# Substitutions in an antibody Fv directed at a HicA family toxin

The target is a bacterial HicA family toxin from a type II toxin-antitoxin system.

Target sequence: MNLPRDIDFSELIKKLKKIGYMIDRQKGSHIRLKTEINGEHHITVPAPAHDPIKIGTLNNIILDVSEHMGISKKEMIYKLFD

Starting Fv, numbered sequentially along each chain: VH: EVQLVESGGGLVQPGGSLRLSCATSGYTEGFYAIHWVRQAPGKGLEWVASIYSSSGTTNYNQRFKGRFTISLDKSKRTAYLQMNSLRAEDTAVYYCASGENAYLDYWGQGTLVTVSS VL: DIQMTQSPSSLSASVGDRVTITCRASQSINGLLRILLHWYQQKPGKAPKVLISYASNLQSGVPSRFSGSGSGTDFTLTISSLQPEDFATYYCQHMYNYRITFGQGTKVEIK

Computed backbone of the complex, before any changes:
Amino acid sequence: MNLPRDIDFSELIKKLKKIGYMIDRQKGSHIRLKTEINGEHHITVPAPAHDPIKIGTLNNIILDVSEHMGISKKEMIYKLFD
Amino acid sequence: EVQLVESGGGLVQPGGSLRLSCATSGYTEGFYAIHWVRQAPGKGLEWVASIYSSSGTTNYNQRFKGRFTISLDKSKRTAYLQMNSLRAEDTAVYYCASGENAYLDYWGQGTLVTVSS
Amino acid sequence: DIQMTQSPSSLSASVGDRVTITCRASQSINGLLRILLHWYQQKPGKAPKVLISYASNLQSGVPSRFSGSGSGTDFTLTISSLQPEDFATYYCQHMYNYRITFGQGTKVEIK
Repeated sequence: MNLPRDIDFSELIKKLKKIGYMIDRQKGSHIRLKTEINGEHHITVPAPAHDPIKIGTLNNIILDVSEHMGISKKEMIYKLFD
Repeated sequence: EVQLVESGGGLVQPGGSLRLSCATSGYTEGFYAIHWVRQAPGKGLEWVASIYSSSGTTNYNQRFKGRFTISLDKSKRTAYLQMNSLRAEDTAVYYCASGENAYLDYWGQGTLVTVSS
Repeated sequence: DIQMTQSPSSLSASVGDRVTITCRASQSINGLLRILLHWYQQKPGKAPKVLISYASNLQSGVPSRFSGSGSGTDFTLTISSLQPEDFATYYCQHMYNYRITFGQGTKVEIK
């Protein structure tokens, strides 16, 4: 399963919240999210002004999340975007 | 087929150093974490360190941090475990293992490190 | 850190016996997506082999006599009818915050 093309900030945040991330407040061009699931972990997502999220940036975010959550990138894509 | 082959084990004196290698092959895509797991004679499995190839992120069992360093040469598809200040209790078979998950799909055959005068 | 305690440390059993091995976590390890609790088999002189992932998912090629269950702090590996090739050492494994922890192992021996 491939990464979705043309996903925007609001949709990605909605998906990440379902798996335990919350906005942790950040200033500037990026929004920081935090989870306590499987230990504390932080990720950074481009602010909506940069929509749609570039595919390379999305890939790095999903890989980082999947590594923390202990499942493959392929399974993470399925869980988030199916 | 995915294969991992450890090398570099041998006999070393206490206080010495040794570098283990884990050569990987057979991956077509999507596989990016290498782990070192050791097993002392007659004992259980003990995780040593991990490296994630795409980010370069490393994680260590606290017992070994400062003495052992994991690294990856992506061009050679080879991970390394640099072991310094070796002690008798470091005597073990050292496995490299890999997986995209928190569980380890693929394992090498192991390489024996003996730390003894 | 979460510690994994297996019991028993060893057991003797006959072919055909039902064998149950337990793994207890020092704190709850239920995950929102997956329970990061896995079971491995290791035969003498060989590398470990994963049998069960995510507490209950049987790996491809593993006989159906193996099963896993549990949640929270208590997990079990069951062999419903022990076979000669099942005499081995079994390990549970968990990952928390990138740290991998194995149980101390359970050796299953012929009676």

All structures and binding outcomes here are predicted by computation, not measured.

## VH serine 54 to aspartate and VL arginine 34 to glutamate

VH Ser54 only grazes target Leu63, while VL Arg34 rests against target Ile71 and forms a salt bridge with Glu75, close to Lys79. According to the model, making both residues acidic likely diminishes binding, so the starting design is kept. The variant has no reliable pose. Repulsion between VL Glu34 and target Glu75 is plausible, but the two substitutions are not tested separately.

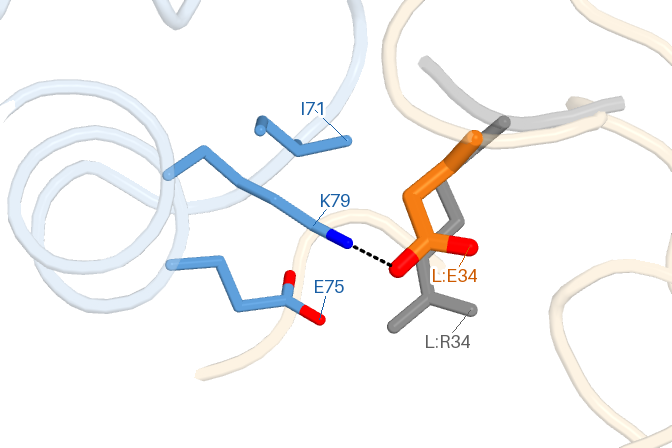
VL arginine 34 to glutamate beside target Ile71, Glu75 and Lys79, with the old side chain gray, the new one orange and target residues blue. Throughout, dashed lines are the polar contacts of just the one model drawn; the text goes by what most predictions agree on, which may be fewer bonds.

## VL tyrosine 54 to histidine

VL Tyr54, in CDR-L2, lies against target Ile71. The histidine variant is predicted to be affinity-lowering and is set aside. Its contacts are uncertain, but a smaller, more polar ring may cover the hydrophobic isoleucine less well.

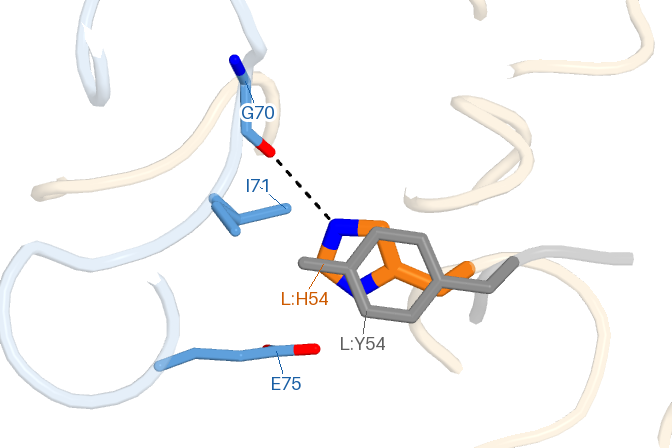
VL tyrosine 54 to histidine, with target Gly70, Ile71 and Glu75.

## VL tyrosine 54 to proline

Proline next replaces the same tyrosine against target Ile71. This change greatly decreases predicted affinity, and the starting design stays. No dependable pose emerges. Proline removes the aromatic surface and may also distort the loop backbone.

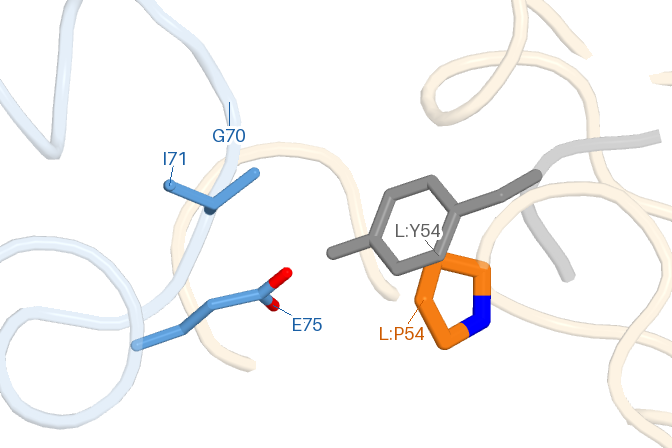
VL tyrosine 54 to proline, overlaid on the earlier pose near target Gly70, Ile71 and Glu75.

## VH phenylalanine 31 to aspartate

VH Phe31, in CDR-H1, makes no consistent contact with the target. When aspartate is introduced, the modelled complex is tighter, and this variant becomes the best design so far.

VH Asp31 touches target Leu63 and forms a salt bridge with Lys73. Elsewhere, VH Asn101 reaches target Glu67 and VL Leu33 reaches target Lys79, while CDR-H3 loses packing against target Ser72 and hydrogen bonds to the Gly70 and Ser72 backbone. The gain plausibly comes from exchanging an idle hydrophobic ring for a side chain that engages the target.

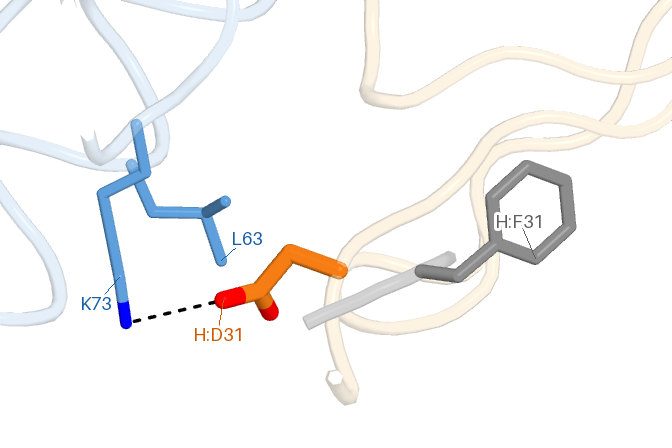
VH phenylalanine 31 to aspartate, with target Leu63 and Lys73.

## VL leucine 32 to methionine and VL tyrosine 54 to aspartate

VL Leu32, in CDR-L1, contacts target Ile19. VL Tyr54 still covers target Ile71 and now also hydrogen-bonds to the Gly70 backbone. The model suggests that methionine and aspartate together likely diminish binding sharply, and both are dropped. The variant cannot be placed with confidence. Losing the tyrosine fits the earlier declines at that position, though methionine may contribute.

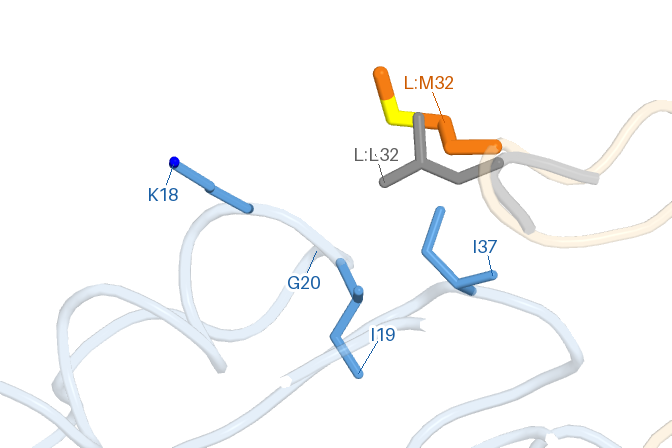
VL leucine 32 to methionine, overlaid on the earlier pose near target Lys18, Ile19, Gly20 and Ile37.

## VL leucine 32 to phenylalanine and VL tyrosine 96 to phenylalanine

VL Leu32 meets target Ile19, and VL Tyr96, in CDR-L3, lies along the target loop at Asn38 and Gly39. The double phenylalanine variant is predicted to be strongly affinity-lowering and is not kept. VL Phe32 touches target Ile19 and Ile37, while VL Phe96 retains only target Asn38. These modest contact changes do not explain so large a loss.

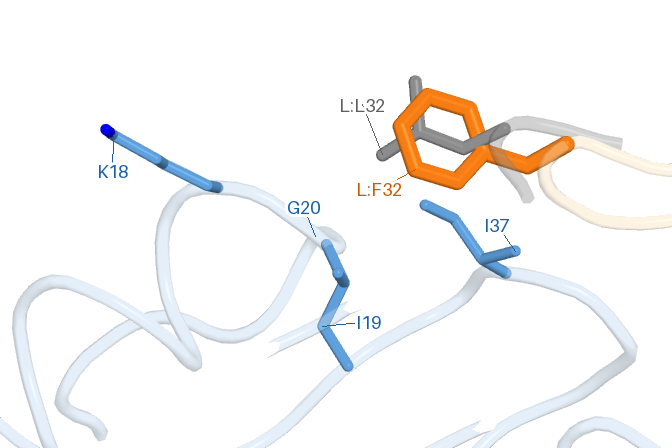
VL leucine 32 to phenylalanine, with target Lys18, Ile19, Gly20 and Ile37.

## VH serine 55 to aspartate and VL tyrosine 54 to leucine

VH Ser55, in CDR-H2, hydrogen-bonds to target Glu67, and VL Tyr54 engages target Gly70 and Ile71. Changing them to aspartate and leucine greatly decreases computed affinity, so neither is carried forward. Without a reliable pose, two causes remain plausible: aspartate may repel target Glu67, and leucine lacks the tyrosine's ring and hydroxyl.

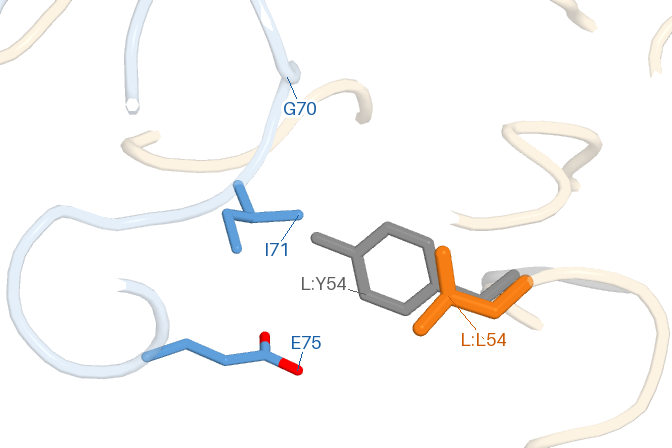
VL tyrosine 54 to leucine, overlaid on the earlier pose near target Gly70, Ile71 and Glu75.

## VH glutamate 100 to phenylalanine

VH Glu100, in CDR-H3, makes only glancing contact with target Ile71 and Ser72. When phenylalanine is introduced, the predicted complex is weaker, and glutamate stays. The ring engages those residues no more closely. VH Ala102 gains contact with target Gly70, but VH Ser54 loses target Leu63. The substitution probably adds hydrophobic bulk with little opportunity to bury it.

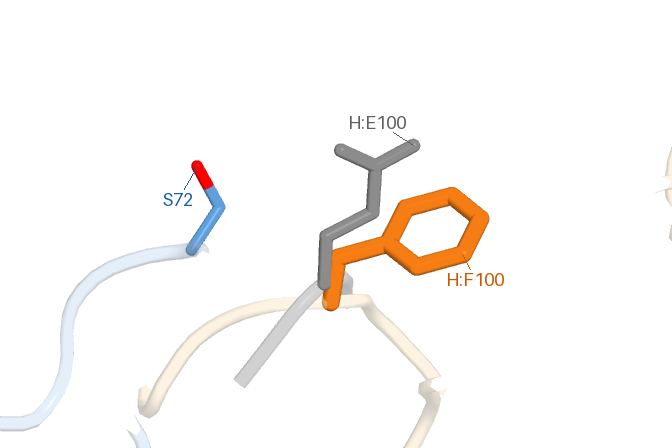
VH glutamate 100 to phenylalanine, beside target Ser72.

## VH aspartate 31 to tryptophan and VL tyrosine 96 to glutamine

VH Asp31 contacts target Leu63 and pairs with Lys73, while VL Tyr96 covers target Asn38 and Gly39. From the model, tryptophan and glutamine at these positions likely diminish binding by a wide margin, and the best design so far stands. No trustworthy pose results. The variant gives up both a salt bridge and the ring against the target loop, and either loss could matter.

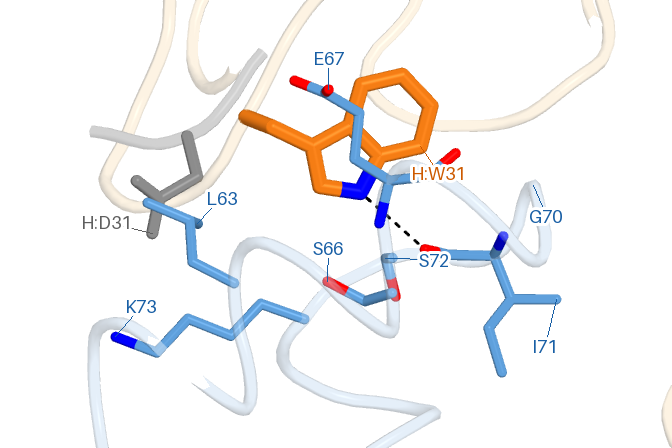
VH aspartate 31 to tryptophan, with target residues including Leu63, Glu67 and Lys73.

## VL tyrosine 98 to arginine

VL Tyr98, in CDR-L3, leans on Glu67 and His68 in a target helix. The arginine variant is predicted to be affinity-enhancing and becomes the best design so far, retaining VH Asp31.

VL Arg98 keeps both contacts and adds salt bridges to target Asp64 and Glu67, along with hydrogen bonds to target His41 and the Asp64 backbone. Its long side chain appears to preserve the packing while delivering positive charge to an acidic face of the helix.

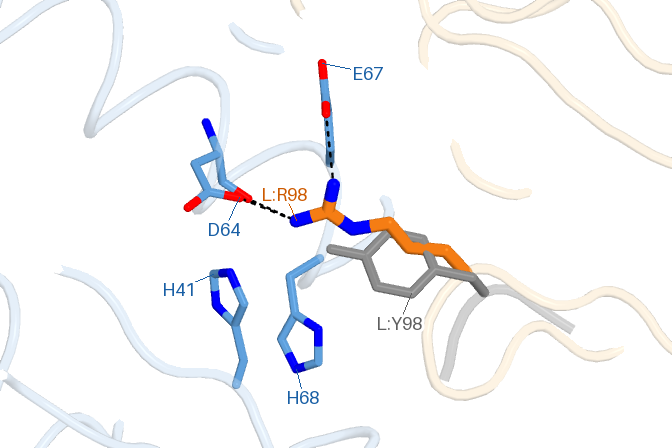
VL tyrosine 98 to arginine, with target His41, Asp64, Glu67 and His68.

## VH tyrosine 52 to lysine

VH Tyr52, in CDR-H2, also rests on target Glu67. The change to lysine greatly decreases expected affinity and is discarded. Lysine still touches target Glu67 but forms no salt bridge. VH Ser55 loses its hydrogen bond to that glutamate, and VL Leu33 loses contact with target Lys79. The ring may support the local geometry in a way that a flexible, charged chain cannot.

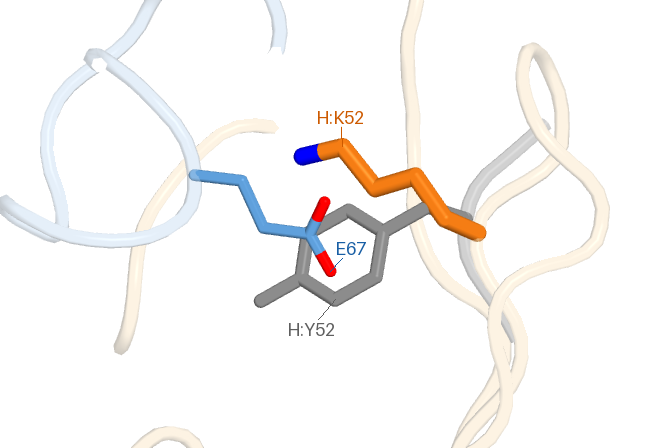
VH tyrosine 52 to lysine, beside target Glu67.

## VH alanine 102 to serine and VL leucine 33 to valine

VH Ala102, in CDR-H3, just brushes target Gly70. VL Leu33, in CDR-L1, sits against target Ile19, Met69, Met76 and Lys79. When serine and valine are introduced, the modelled complex is tighter, and both join the best design so far.

VH Ser102 settles against target Gly70 and hydrogen-bonds to its backbone through both main chain and hydroxyl, while VL Tyr54 loses its own bond there. VL Val33 gives up target Met76 but keeps the other contacts, and its backbone hydrogen-bonds to target Lys79. The new bonds may explain the gain, although neither substitution can be credited alone.

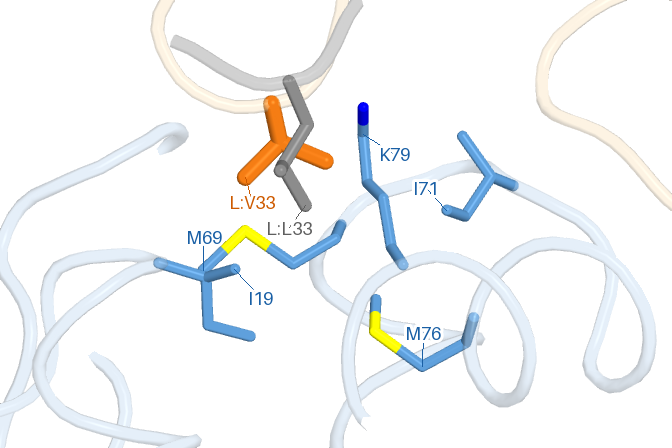
VL leucine 33 to valine, with target Ile19, Met69, Ile71, Met76 and Lys79.

## VL valine 33 to tryptophan

VL Val33 contacts target Ile19, Met69 and Lys79. The model indicates that tryptophan here likely has little effect on binding, so valine stays.

VL Trp33 covers target Ile19, Ile71, Met76 and Lys79 without the backbone hydrogen bond. VL Leu32 gains target Met69 and Ile71, and VL Asn97 bonds to target His68. Meanwhile, CDR-L1 loses its contacts with target Ile37, and VH Asn101 loses a bond to target Ser72. The gains and losses appear to cancel.

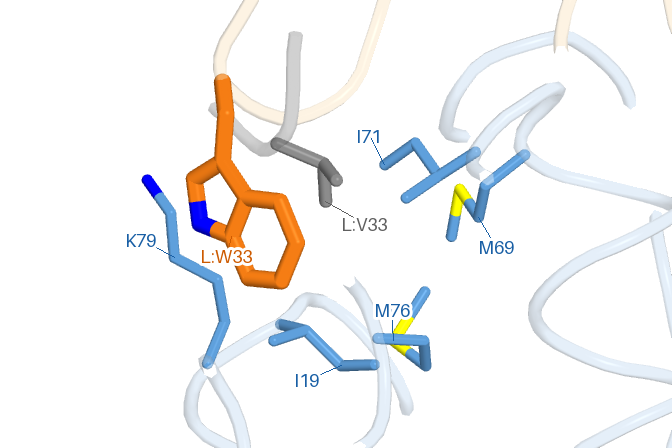
VL valine 33 to tryptophan, with target Ile19, Met69, Ile71, Met76 and Lys79.

## VL valine 33 to alanine and VL leucine 36 to histidine

VL Val33 occupies the patch around target Ile19 and Met69, and VL Leu36 lies against target Gly70. The variant with alanine and histidine is computed to be strongly affinity-lowering and is dropped. Its pose is unresolved. Shortening one side chain and making the other polar may erode the hydrophobic contact of CDR-L1.

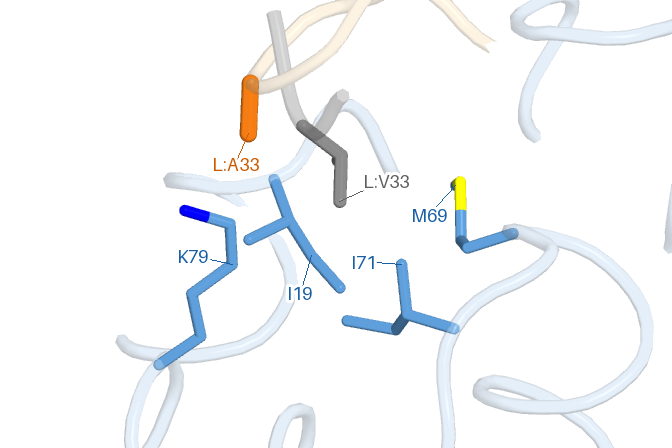
VL valine 33 to alanine, overlaid on the earlier pose near target Ile19, Met69, Ile71 and Lys79.

## VL tyrosine 96 to tryptophan

VL Tyr96 lies over target Asn38 and Gly39. The change to tryptophan does not appreciably alter predicted affinity, and tyrosine is retained. Tryptophan keeps both contacts, though VH Glu100 loses a backbone hydrogen bond with target Ser72. Either ring seems able to cover this loop.

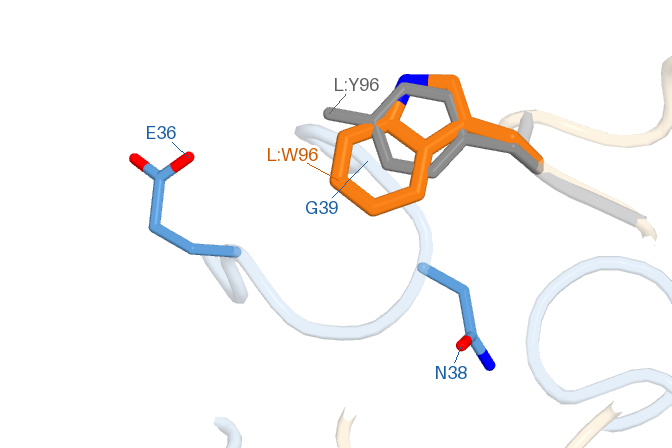
VL tyrosine 96 to tryptophan, with target Glu36, Asn38 and Gly39.

## The final design

The best design overall combines VH phenylalanine 31 to aspartate, VH alanine 102 to serine, VL leucine 33 to valine and VL tyrosine 98 to arginine. It is predicted to bind far better than the starting Fv, and its interface is modelled with confidence.

Final Fv: VH: EVQLVESGGGLVQPGGSLRLSCATSGYTEGDYAIHWVRQAPGKGLEWVASIYSSSGTTNYNQRFKGRFTISLDKSKRTAYLQMNSLRAEDTAVYYCASGENSYLDYWGQGTLVTVSS VL: DIQMTQSPSSLSASVGDRVTITCRASQSINGLVRILLHWYQQKPGKAPKVLISYASNLQSGVPSRFSGSGSGTDFTLTISSLQPEDFATYYCQHMYNRRITFGQGTKVEIK

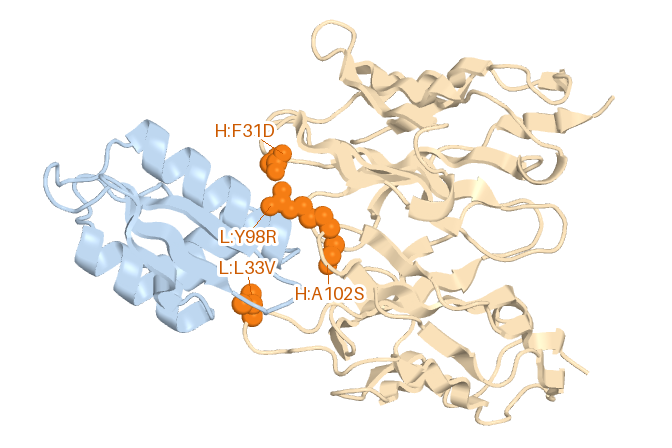
The final complex, with the target pale blue, the binder pale orange and side chains that differ from the start as orange spheres.

## What the predictions favor

At the target helix bearing Asp64 and Glu67, the predictions favor arginine at VL 98, alongside the ring of VH Tyr52 and the hydroxyl of VH Ser55. Aspartate is preferred to phenylalanine at VH 31. In the final model, however, it touches target Leu63 and the like-charged Glu67 without the Lys73 salt bridge, so the reason for that preference is uncertain.

Around target Ile19, Met69, Gly70 and Ile71, the favored design has aliphatic side chains at VL 32, 33 and 36 and tyrosine at VL 54, with VL Arg34 pairing with target Glu75. VL 33 also tolerates tryptophan. CDR-H3 hydrogen-bonds to the target backbone at Gly70 and Ser72, with a small hydroxyl side chain at VH 102. Tyrosine or tryptophan at VL 96 covers target Asn38 and Gly39.

The predictions argue against replacing VL Tyr54, placing lysine at VH 52 or placing phenylalanine at VH 100. On the weaker evidence of paired substitutions, they also disfavor acidic residues at VL 34 and VH 55, phenylalanine or glutamine at VL 96, and a less hydrophobic CDR-L1.